Scientist: The target is the twitching motility protein PilT from Leptospira: MKVLVDTSVWIDHLRTPDLELIELLKQGLVLQHPFVIGELSLGRIQNKSDFLNNLRQLPESKIATHKEVFQFAEIRSLASSGIGWIDAHLLASCVISRSSLFTKDKSLRRTAESLSLHVQTKS

The starting nanobody is: ELQLVESGGGLVQAGGSLTVSCAASGFTSGINAMGWSRQAPGKERELVAAIAIFGIIEYADTVKGRFTISRDNAKNTLYLQMNSLKPEDTAMYYCAAATTLRGLLEPDGYAYWGQGTQVTVSG

The two are predicted to dock like this:
């Protein structure tokens, strides 16, 4: 199953290599999302231009329209989940792409788990 | 067409250090990994170190802790710093490049190869 990786995982990986992310990358399972790339572009990252270019070469997740995300957030009552608008976009993209979400943000992880969208680890 | 040219090989005493370099020229988009392999007479080619996009670095167990792979993106140059050299490290050292992240320590994953530079460890 393909895995969409959020900003929190990429940032953490750049400080300390994340073995689960590396394994997913080596298997060709990682999807990129333009909004994650956008968030990373506003951060302080070594060799940022090269890093972002490498991200753009990964397969792209399908992107929900604003209308689709509004409807998704309303139907799933996401307003009470403590997640942001970009997070809602990522969850909607996972539904459309039939992918799971890999995140280290606690609120987003709990929300993804409640929707059965969180990445499943081996064993 | 990507061309890889190794340099910096030579004779060094056991316990010594040596750095080999690989200059990359020409261009093939989608190079995602580079590595160093070695081949001693009568032995099979073995990948000892690989560096890839997203900060992925892998070492063979036989060199872990003694060898350091690095890349200077501005110079398109790959380096292998070899410390605590042993006579068993004597080999022809080859630079290689891959378009995939699969099998970073497997020679079959590499599509581009240099001509090699000889490293000889005496004593």
């Amino acid at each position: 199953m393909k895995v969409l990786v959020d900003t929190s995982v990429w940032i953490d990986h750049l400080r300390t290599p994340d073995l689960e992310l590396i394994e997913l990358l080596k298997q060709g399972l990682v999807l990129q999302h333009p909004f994650v790339i956008g968030e990373l572009s506003l951060g302080r990252i070594q060799n940022k231009s090269d890093f972002l270019n490498n991200l753009r070469q990964l397969p792209e997740s399908k992107i929900a329209t604003h209308k689709e995300v509004f409807q998704f957030a309303e139907i799933r009552s996401l307003a009470s989940s403590g997640i942001g608008w970009i997070d809602a976009h990522l969850l909607a993209s996972c539904v459309i792409s039939r992918s799971s979400l890999f995140t280290k943000d606690k609120s987003l992880r709990r929300t993804a788990e409640s929707l059965s969208l969180h990445v499943q680890t081996k064993s | 067409e990507l061309q890889l040219v190794e340099s910096g090989g030579g004779l060094v005493q056991a316990g010594g250090s040596l750095t080999v370099s690989c200059a990359a020229s020409g261009f093939t988009s989608g190079i995602n990994a580079m590595g160093w392999s070695r081949q001693a007479p009568g032995k099979e080619r073995e990948l000892v170190a690989a560096i890839a996009i997203f900060g992925i670095i892998e070492y063979a167990d036989t060199v872990k802790g003694r060898f350091t792979i690095s890349r200077d993106n501005a110079k398109n140059t790959l380096y292998l710093q070899m410390n605590s050299l042993k006579p068993e490290d004597t080999a022809m050292y080859y630079c290689a490049a891959a378009t995939t992240l699969r099998g970073l320590l497997e020679p079959d994953g590499y599509a581009y190869w240099g001509q090699g530079t000889q490293v000889t460890v005496s004593g």

With each chain numbered sequentially, how does it sit?

Colleague: Mostly on CDR2. Its Phe54 nestles among the target's Trp10, Leu25, Phe51, Asn54, Leu55 and Leu58, and its backbone hydrogen-bonds to target His13. The binder's Ile53 and Ile56 flank it, while its Glu58 forms a salt bridge with target Lys26. All structures and binding outcomes here are computed, not measured.

Scientist: In CDR3, Leu101 touches target Leu25. Does Leu101→Tyr do anything to binding at all?

Colleague: Yes, it's predicted to weaken it. The tyrosine reaches target Gly28 and Leu58 and hydrogen-bonds to Leu25's backbone, but the bond to target His13 disappears. The contacts don't clearly explain the decline.

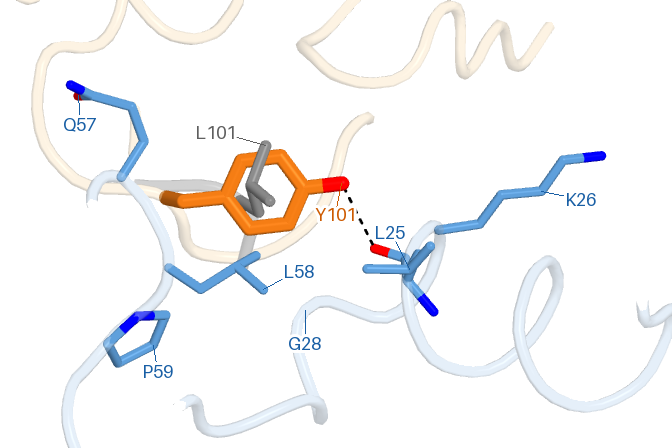
Leu101→Tyr, with the old side chain gray, the new one orange, and target residues including Leu25, Gly28 and Leu58 blue. Only one of the repeated predictions is pictured each time, with dashes for its possible hydrogen bonds; the discussion ignores those that don't recur across predictions.

Scientist: Binder Phe54 fills that hydrophobic patch, and Ile56 touches target Ile22 and Leu25. Is Phe54→Leu/Ile56→Phe expected to enhance or reduce affinity?

Colleague: To reduce it sharply, with no reliable pose. Moving the ring along CDR2 may spoil the fit.

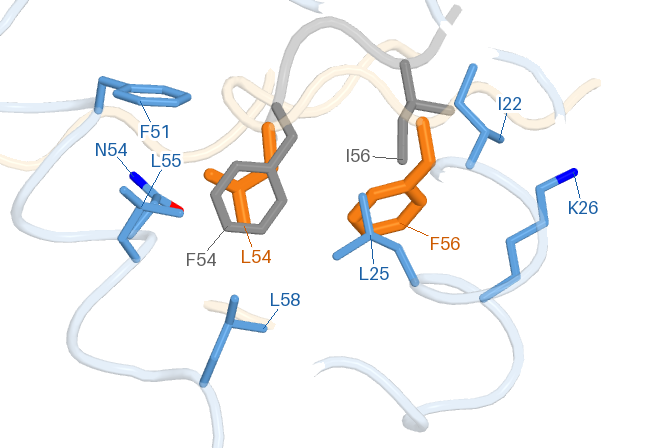
Phe54→Leu/Ile56→Phe beside target Ile22, Leu25 and Phe51.

Scientist: Binder Leu101 meets target Leu25, while Arg102 grazes target Lys26. Is Leu101→Asn/Arg102→Gly an improvement or a regression?

Colleague: A predicted regression. The pose shifts, Asn101 lies against target Gly28 and Pro59, and the bond to target His13 goes. Losing leucine's hydrophobic contact may contribute.

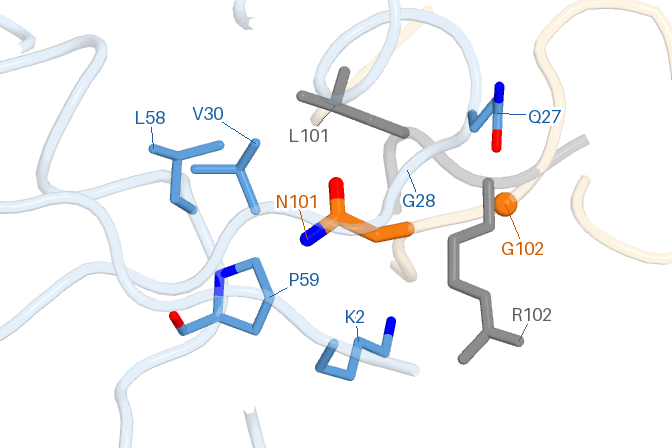
Leu101→Asn/Arg102→Gly near target Gln27, Gly28 and Pro59.

Scientist: CDR1's Gly30 has no lasting contact, unlike Phe54 in its patch. Is Gly30→Lys/Phe54→Leu likely to strengthen binding?

Colleague: No, it's predicted to weaken it. Lys30 finds no partner, and Leu54 keeps the same neighbours, but binder Leu101 leaves target Leu25. Leucine may fill the patch less fully than a ring.

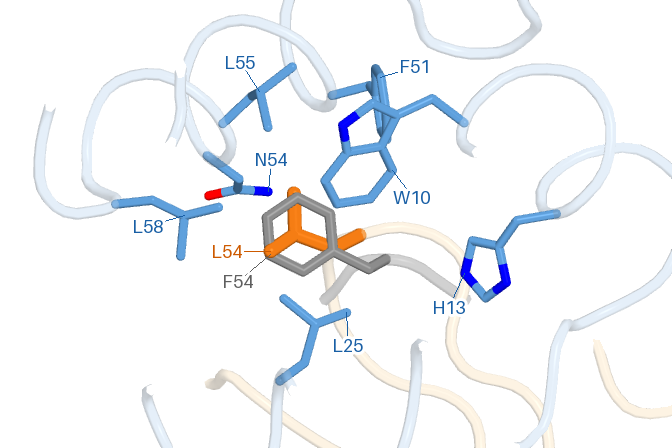
Phe54→Leu among target Trp10, Leu25, Phe51 and Leu55.

Scientist: Binder Ile53 rests on target Asn54, and Leu101 on target Leu25. Does Ile53→Phe/Leu101→Met affect binding?

Colleague: Yes, predicted binding falls steeply, and the placement becomes uncertain. A second ring beside binder Phe54 might crowd the interface, though either mutation could be responsible.

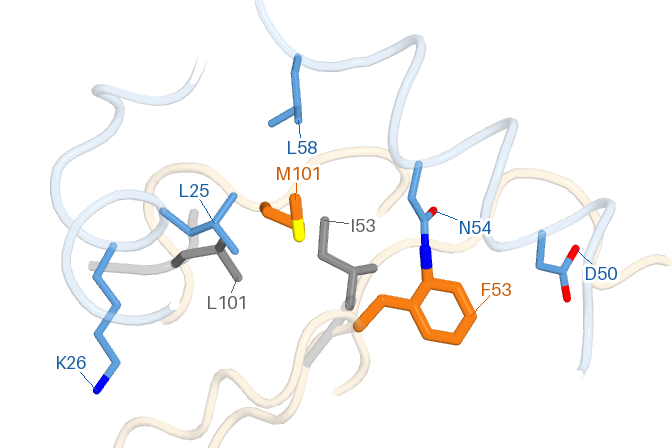
Ile53→Phe/Leu101→Met with target Leu25, Asn54 and Leu58.

Scientist: Take binder Ile53 again, on target Asn54, with Phe54 in the patch. Should Ile53→Thr/Phe54→His raise or lower affinity?

Colleague: It's expected to lower it greatly, and no convincing complex emerges. More polar side chains probably suit this greasy surface poorly.

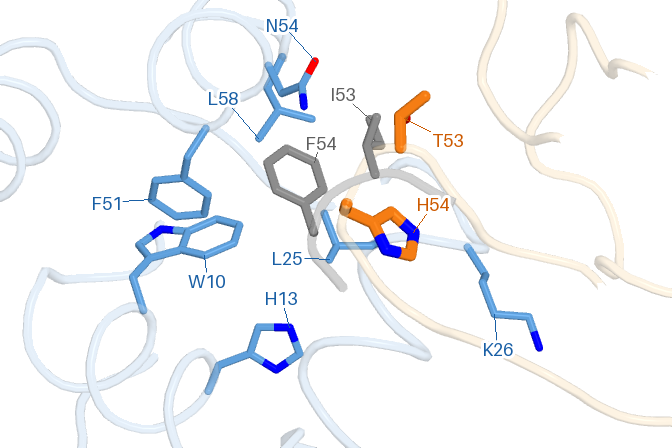
Ile53→Thr/Phe54→His against target Trp10, Phe51 and Asn54.

Scientist: Binder Leu101 touches target Leu25, and Gly103 has no steady partner. Is Leu101→Tyr/Gly103→Arg a step forward or back?

Colleague: Forward, by prediction, so it becomes the running best. Tyr101 stays on target Leu25. Binder Asn32 hydrogen-bonds to target Gln57, and binder Ile56 and Arg102 settle against target Lys26, though Ile56 leaves Leu25. Since tyrosine alone fares worse, Arg103 makes the difference here, perhaps by stiffening the loop, as it has no steady contact itself.

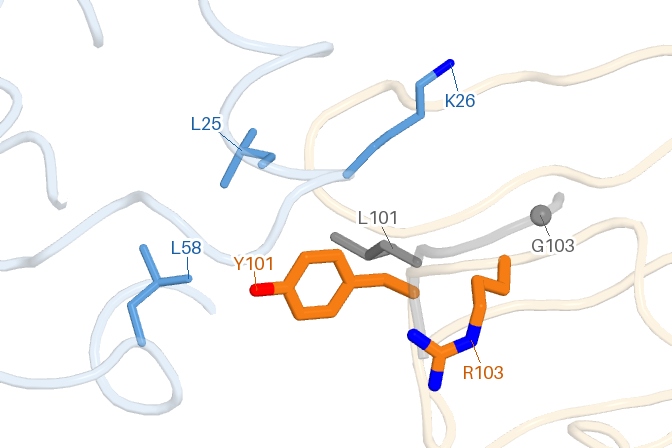
Leu101→Tyr/Gly103→Arg near target Leu25, Lys26 and Leu58.

Scientist: Binder Glu58 pairs with target Lys26, and Tyr101 touches target Leu25. Is Glu58→Tyr/Tyr101→Met likely to strengthen binding?

Colleague: No, modelled binding is far weaker, with no dependable pose. Removing both a charge pair and the ring at 101 may cost too much.

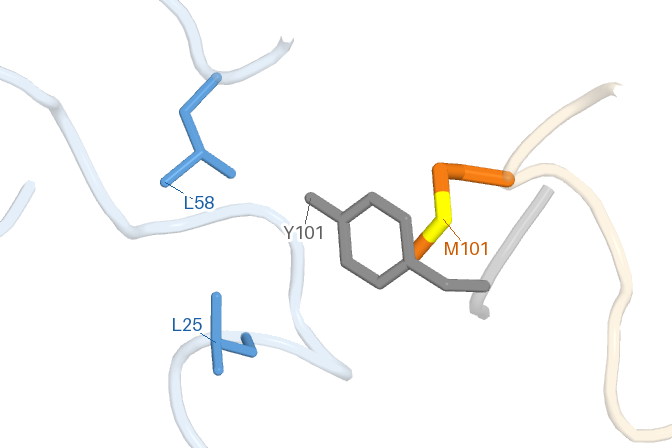
Tyr101→Met beside target Leu25 and Leu58.

Scientist: Binder Gly30 remains unengaged, while Arg102 lies against target Lys26 and Gly28. Does Gly30→Ser/Arg102→Gly change binding?

Colleague: Yes, it's predicted to strengthen it, and both mutations carry forward. Ser30 and Gly102 only brush the target, but binder Tyr101 now hydrogen-bonds to the backbone of target Leu24, Leu25, Leu29 and Val30. The salt bridge goes, as do the hydrogen bonds to target His13 and Gln57. Glycine may let the tyrosine settle closer, although neither mutation is isolated.

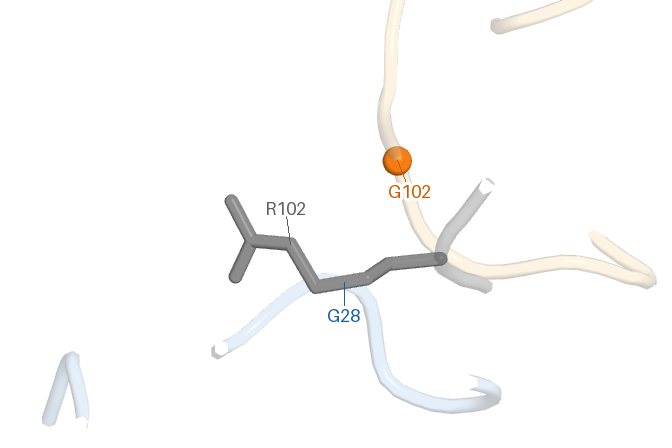
Arg102→Gly beside target Gly28.

Scientist: Binder Glu58 still touches target Lys26, whose backbone hydrogen-bonds to that of binder Leu104. Is Glu58→Leu/Leu104→Asp expected to be affinity-enhancing or affinity-reducing?

Colleague: Expected to be strongly reducing, with no settled arrangement. The lysine may favor an acid at 58, or aspartate may disturb CDR3.

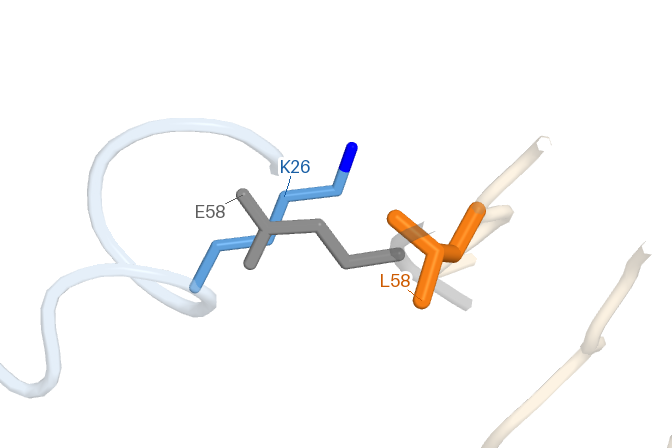
Glu58→Leu next to target Lys26.

Scientist: Besides its hydrogen bonds, binder Tyr101 contacts target Leu25, Gly28, Val30, Leu58 and Pro59. Binder Arg103 now meets target Gln27. Does Tyr101→Trp/Arg103→Glu improve on the running best or fall behind?

Colleague: This mutant is predicted to fall far behind and can't be placed reliably. Tryptophan is bulkier and lacks the hydroxyl, while glutamate reverses a charge. Either could hurt.

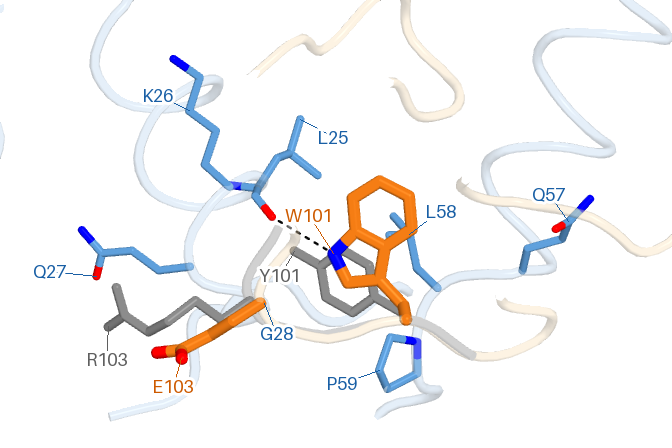
Tyr101→Trp/Arg103→Glu with target Leu25, Gln27 and Pro59.

Scientist: Binder Phe54 still occupies its patch, and Ile57 skims target Lys26. Is Phe54→Pro/Ile57→Gln likely to tighten binding?

Colleague: No, it's expected to loosen it greatly, leaving no credible pose. Proline removes the aromatic ring and may distort CDR2.

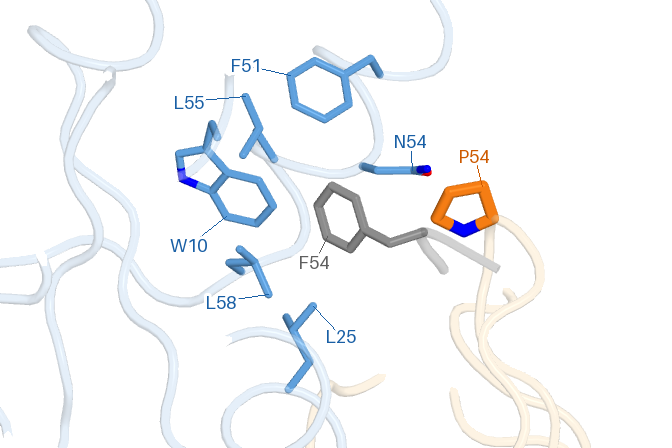
Phe54→Pro among target Trp10, Phe51 and Leu55.

Scientist: Binder Tyr101 holds the target backbone around Leu25. Does Tyr101→Gly alone do anything?

Colleague: Yes, computed binding is much weaker, with no well-defined complex. This single mutation suggests that the tyrosine's packing, hydrogen bonding or both have become central.

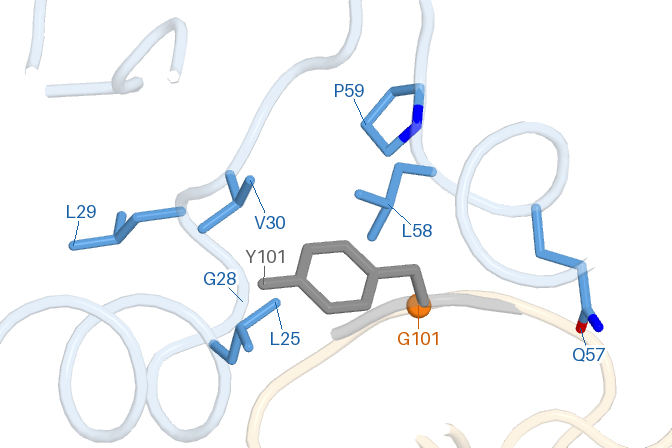
Tyr101→Gly near target Leu25, Leu29 and Val30.

Scientist: Binder Glu58 touches target Lys26 without a salt bridge. Is Glu58→Asp expected to enhance or reduce affinity?

Colleague: Expected to enhance it, making this the running best. The salt bridge returns, probably because the shorter side chain positions its charge better. That seems to outweigh binder Ile53 leaving target Gln57 and Tyr101 losing its bonds to target Leu24 and Leu29.

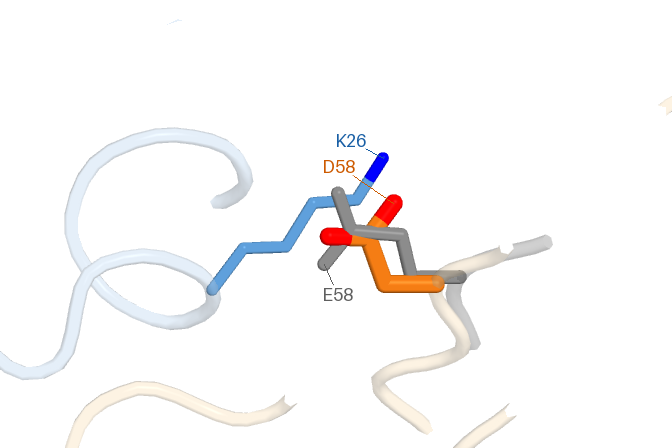
Glu58→Asp next to target Lys26.

Scientist: Binder Phe54 retains target Trp10, Phe51 and their neighbours. Is Phe54→Gly an improvement or a regression?

Colleague: A large predicted regression, without a trustworthy pose. Glycine presumably leaves the hydrophobic patch unfilled.

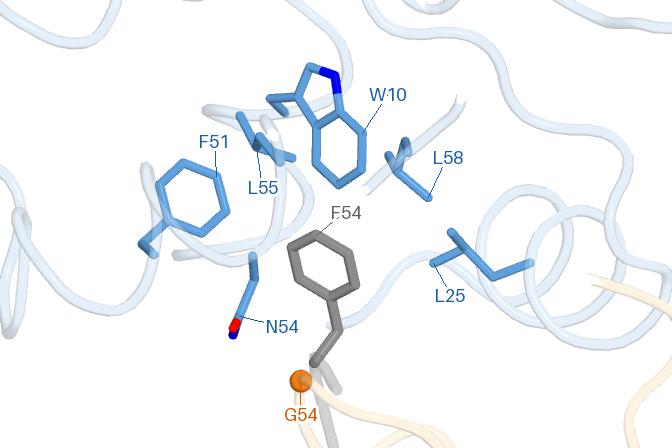
Phe54→Gly amid target Trp10, Leu25 and Phe51.

Scientist: Binder Ile56 covers target Ile22, Leu25 and Lys26, while Gly102 lightly meets target Leu25, Lys26 and Gly28. Is Ile56→Met/Gly102→Gln likely to strengthen binding?

Colleague: No, it's predicted to weaken it severely, and the binder's position is unresolved. Flexible methionine may fit less snugly, or glutamine may crowd the loop.

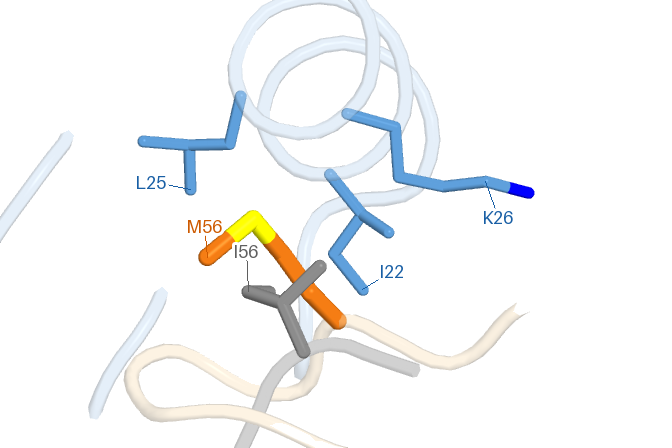
Ile56→Met against target Ile22, Leu25 and Lys26.

Scientist: Binder Tyr101 hydrogen-bonds to target Leu25's backbone, and Arg103 to target Gln27. Does Tyr101→Asn/Arg103→Tyr matter to binding?

Colleague: Yes, modelled binding drops sharply, with no clear placement. Asparagine is probably too short to stand in for tyrosine, and the bond to target Gln27 may go too.

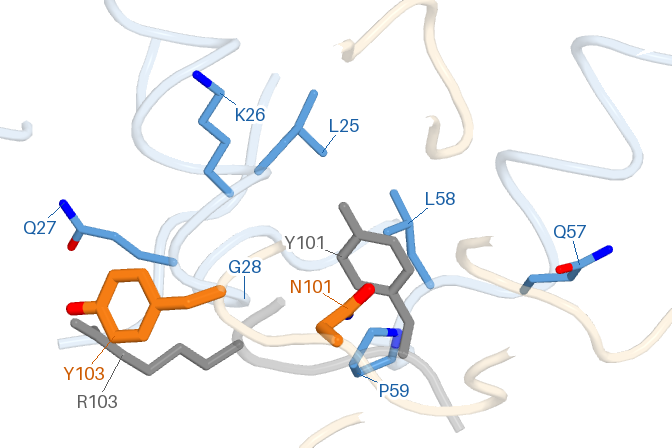
Tyr101→Asn/Arg103→Tyr near target Leu25, Gln27 and Gly28.

Scientist: Which design comes out best overall?

Colleague: The one carrying Gly30→Ser/Glu58→Asp/Leu101→Tyr/Arg102→Gly/Gly103→Arg. Its interface is confidently modelled, and its predicted binding is far better than the starting design's. Its sequence is: ELQLVESGGGLVQAGGSLTVSCAASGFTSSINAMGWSRQAPGKERELVAAIAIFGIIDYADTVKGRFTISRDNAKNTLYLQMNSLKPEDTAMYYCAAATTYGRLLEPDGYAYWGQGTQVTVSG

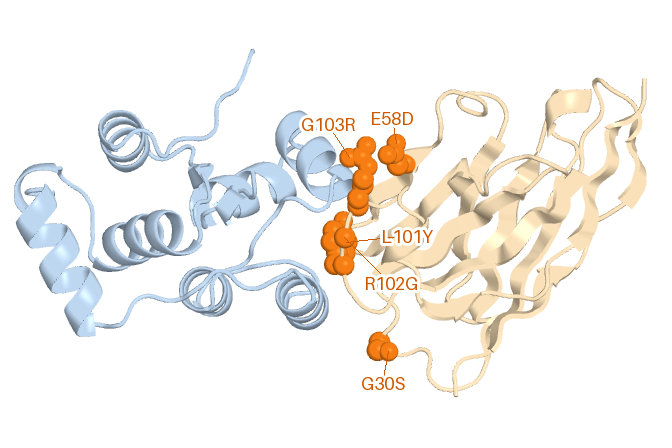
The whole final complex, with the target pale blue, the binder pale orange, and side chains that differ from the start as orange spheres.

Scientist: So what does this target want from a binder?

Colleague: In CDR2, the predictions favor phenylalanine at 54, filling the hydrophobic patch around target Trp10, Leu25 and Phe51, with isoleucines alongside at 53 and 56. At binder position 58 they favor an acid facing target Lys26, preferably the shorter aspartate.

In CDR3, they favor Tyr101 packing against target Leu25 and hydrogen-bonding to its backbone, provided the surrounding loop suits it. The preferred loop has a small Gly102, Arg103 reaching target Gln27, and Leu104 pairing backbones with target Lys26.

They argue against shrinking binder Phe54 or stripping away Tyr101 once it is seated. Mutants that bring polar side chains to the patch, put rings at 53 or 56, or remove the acid at 58 also fare poorly, though those mutations come in pairs, so the blame is less certain.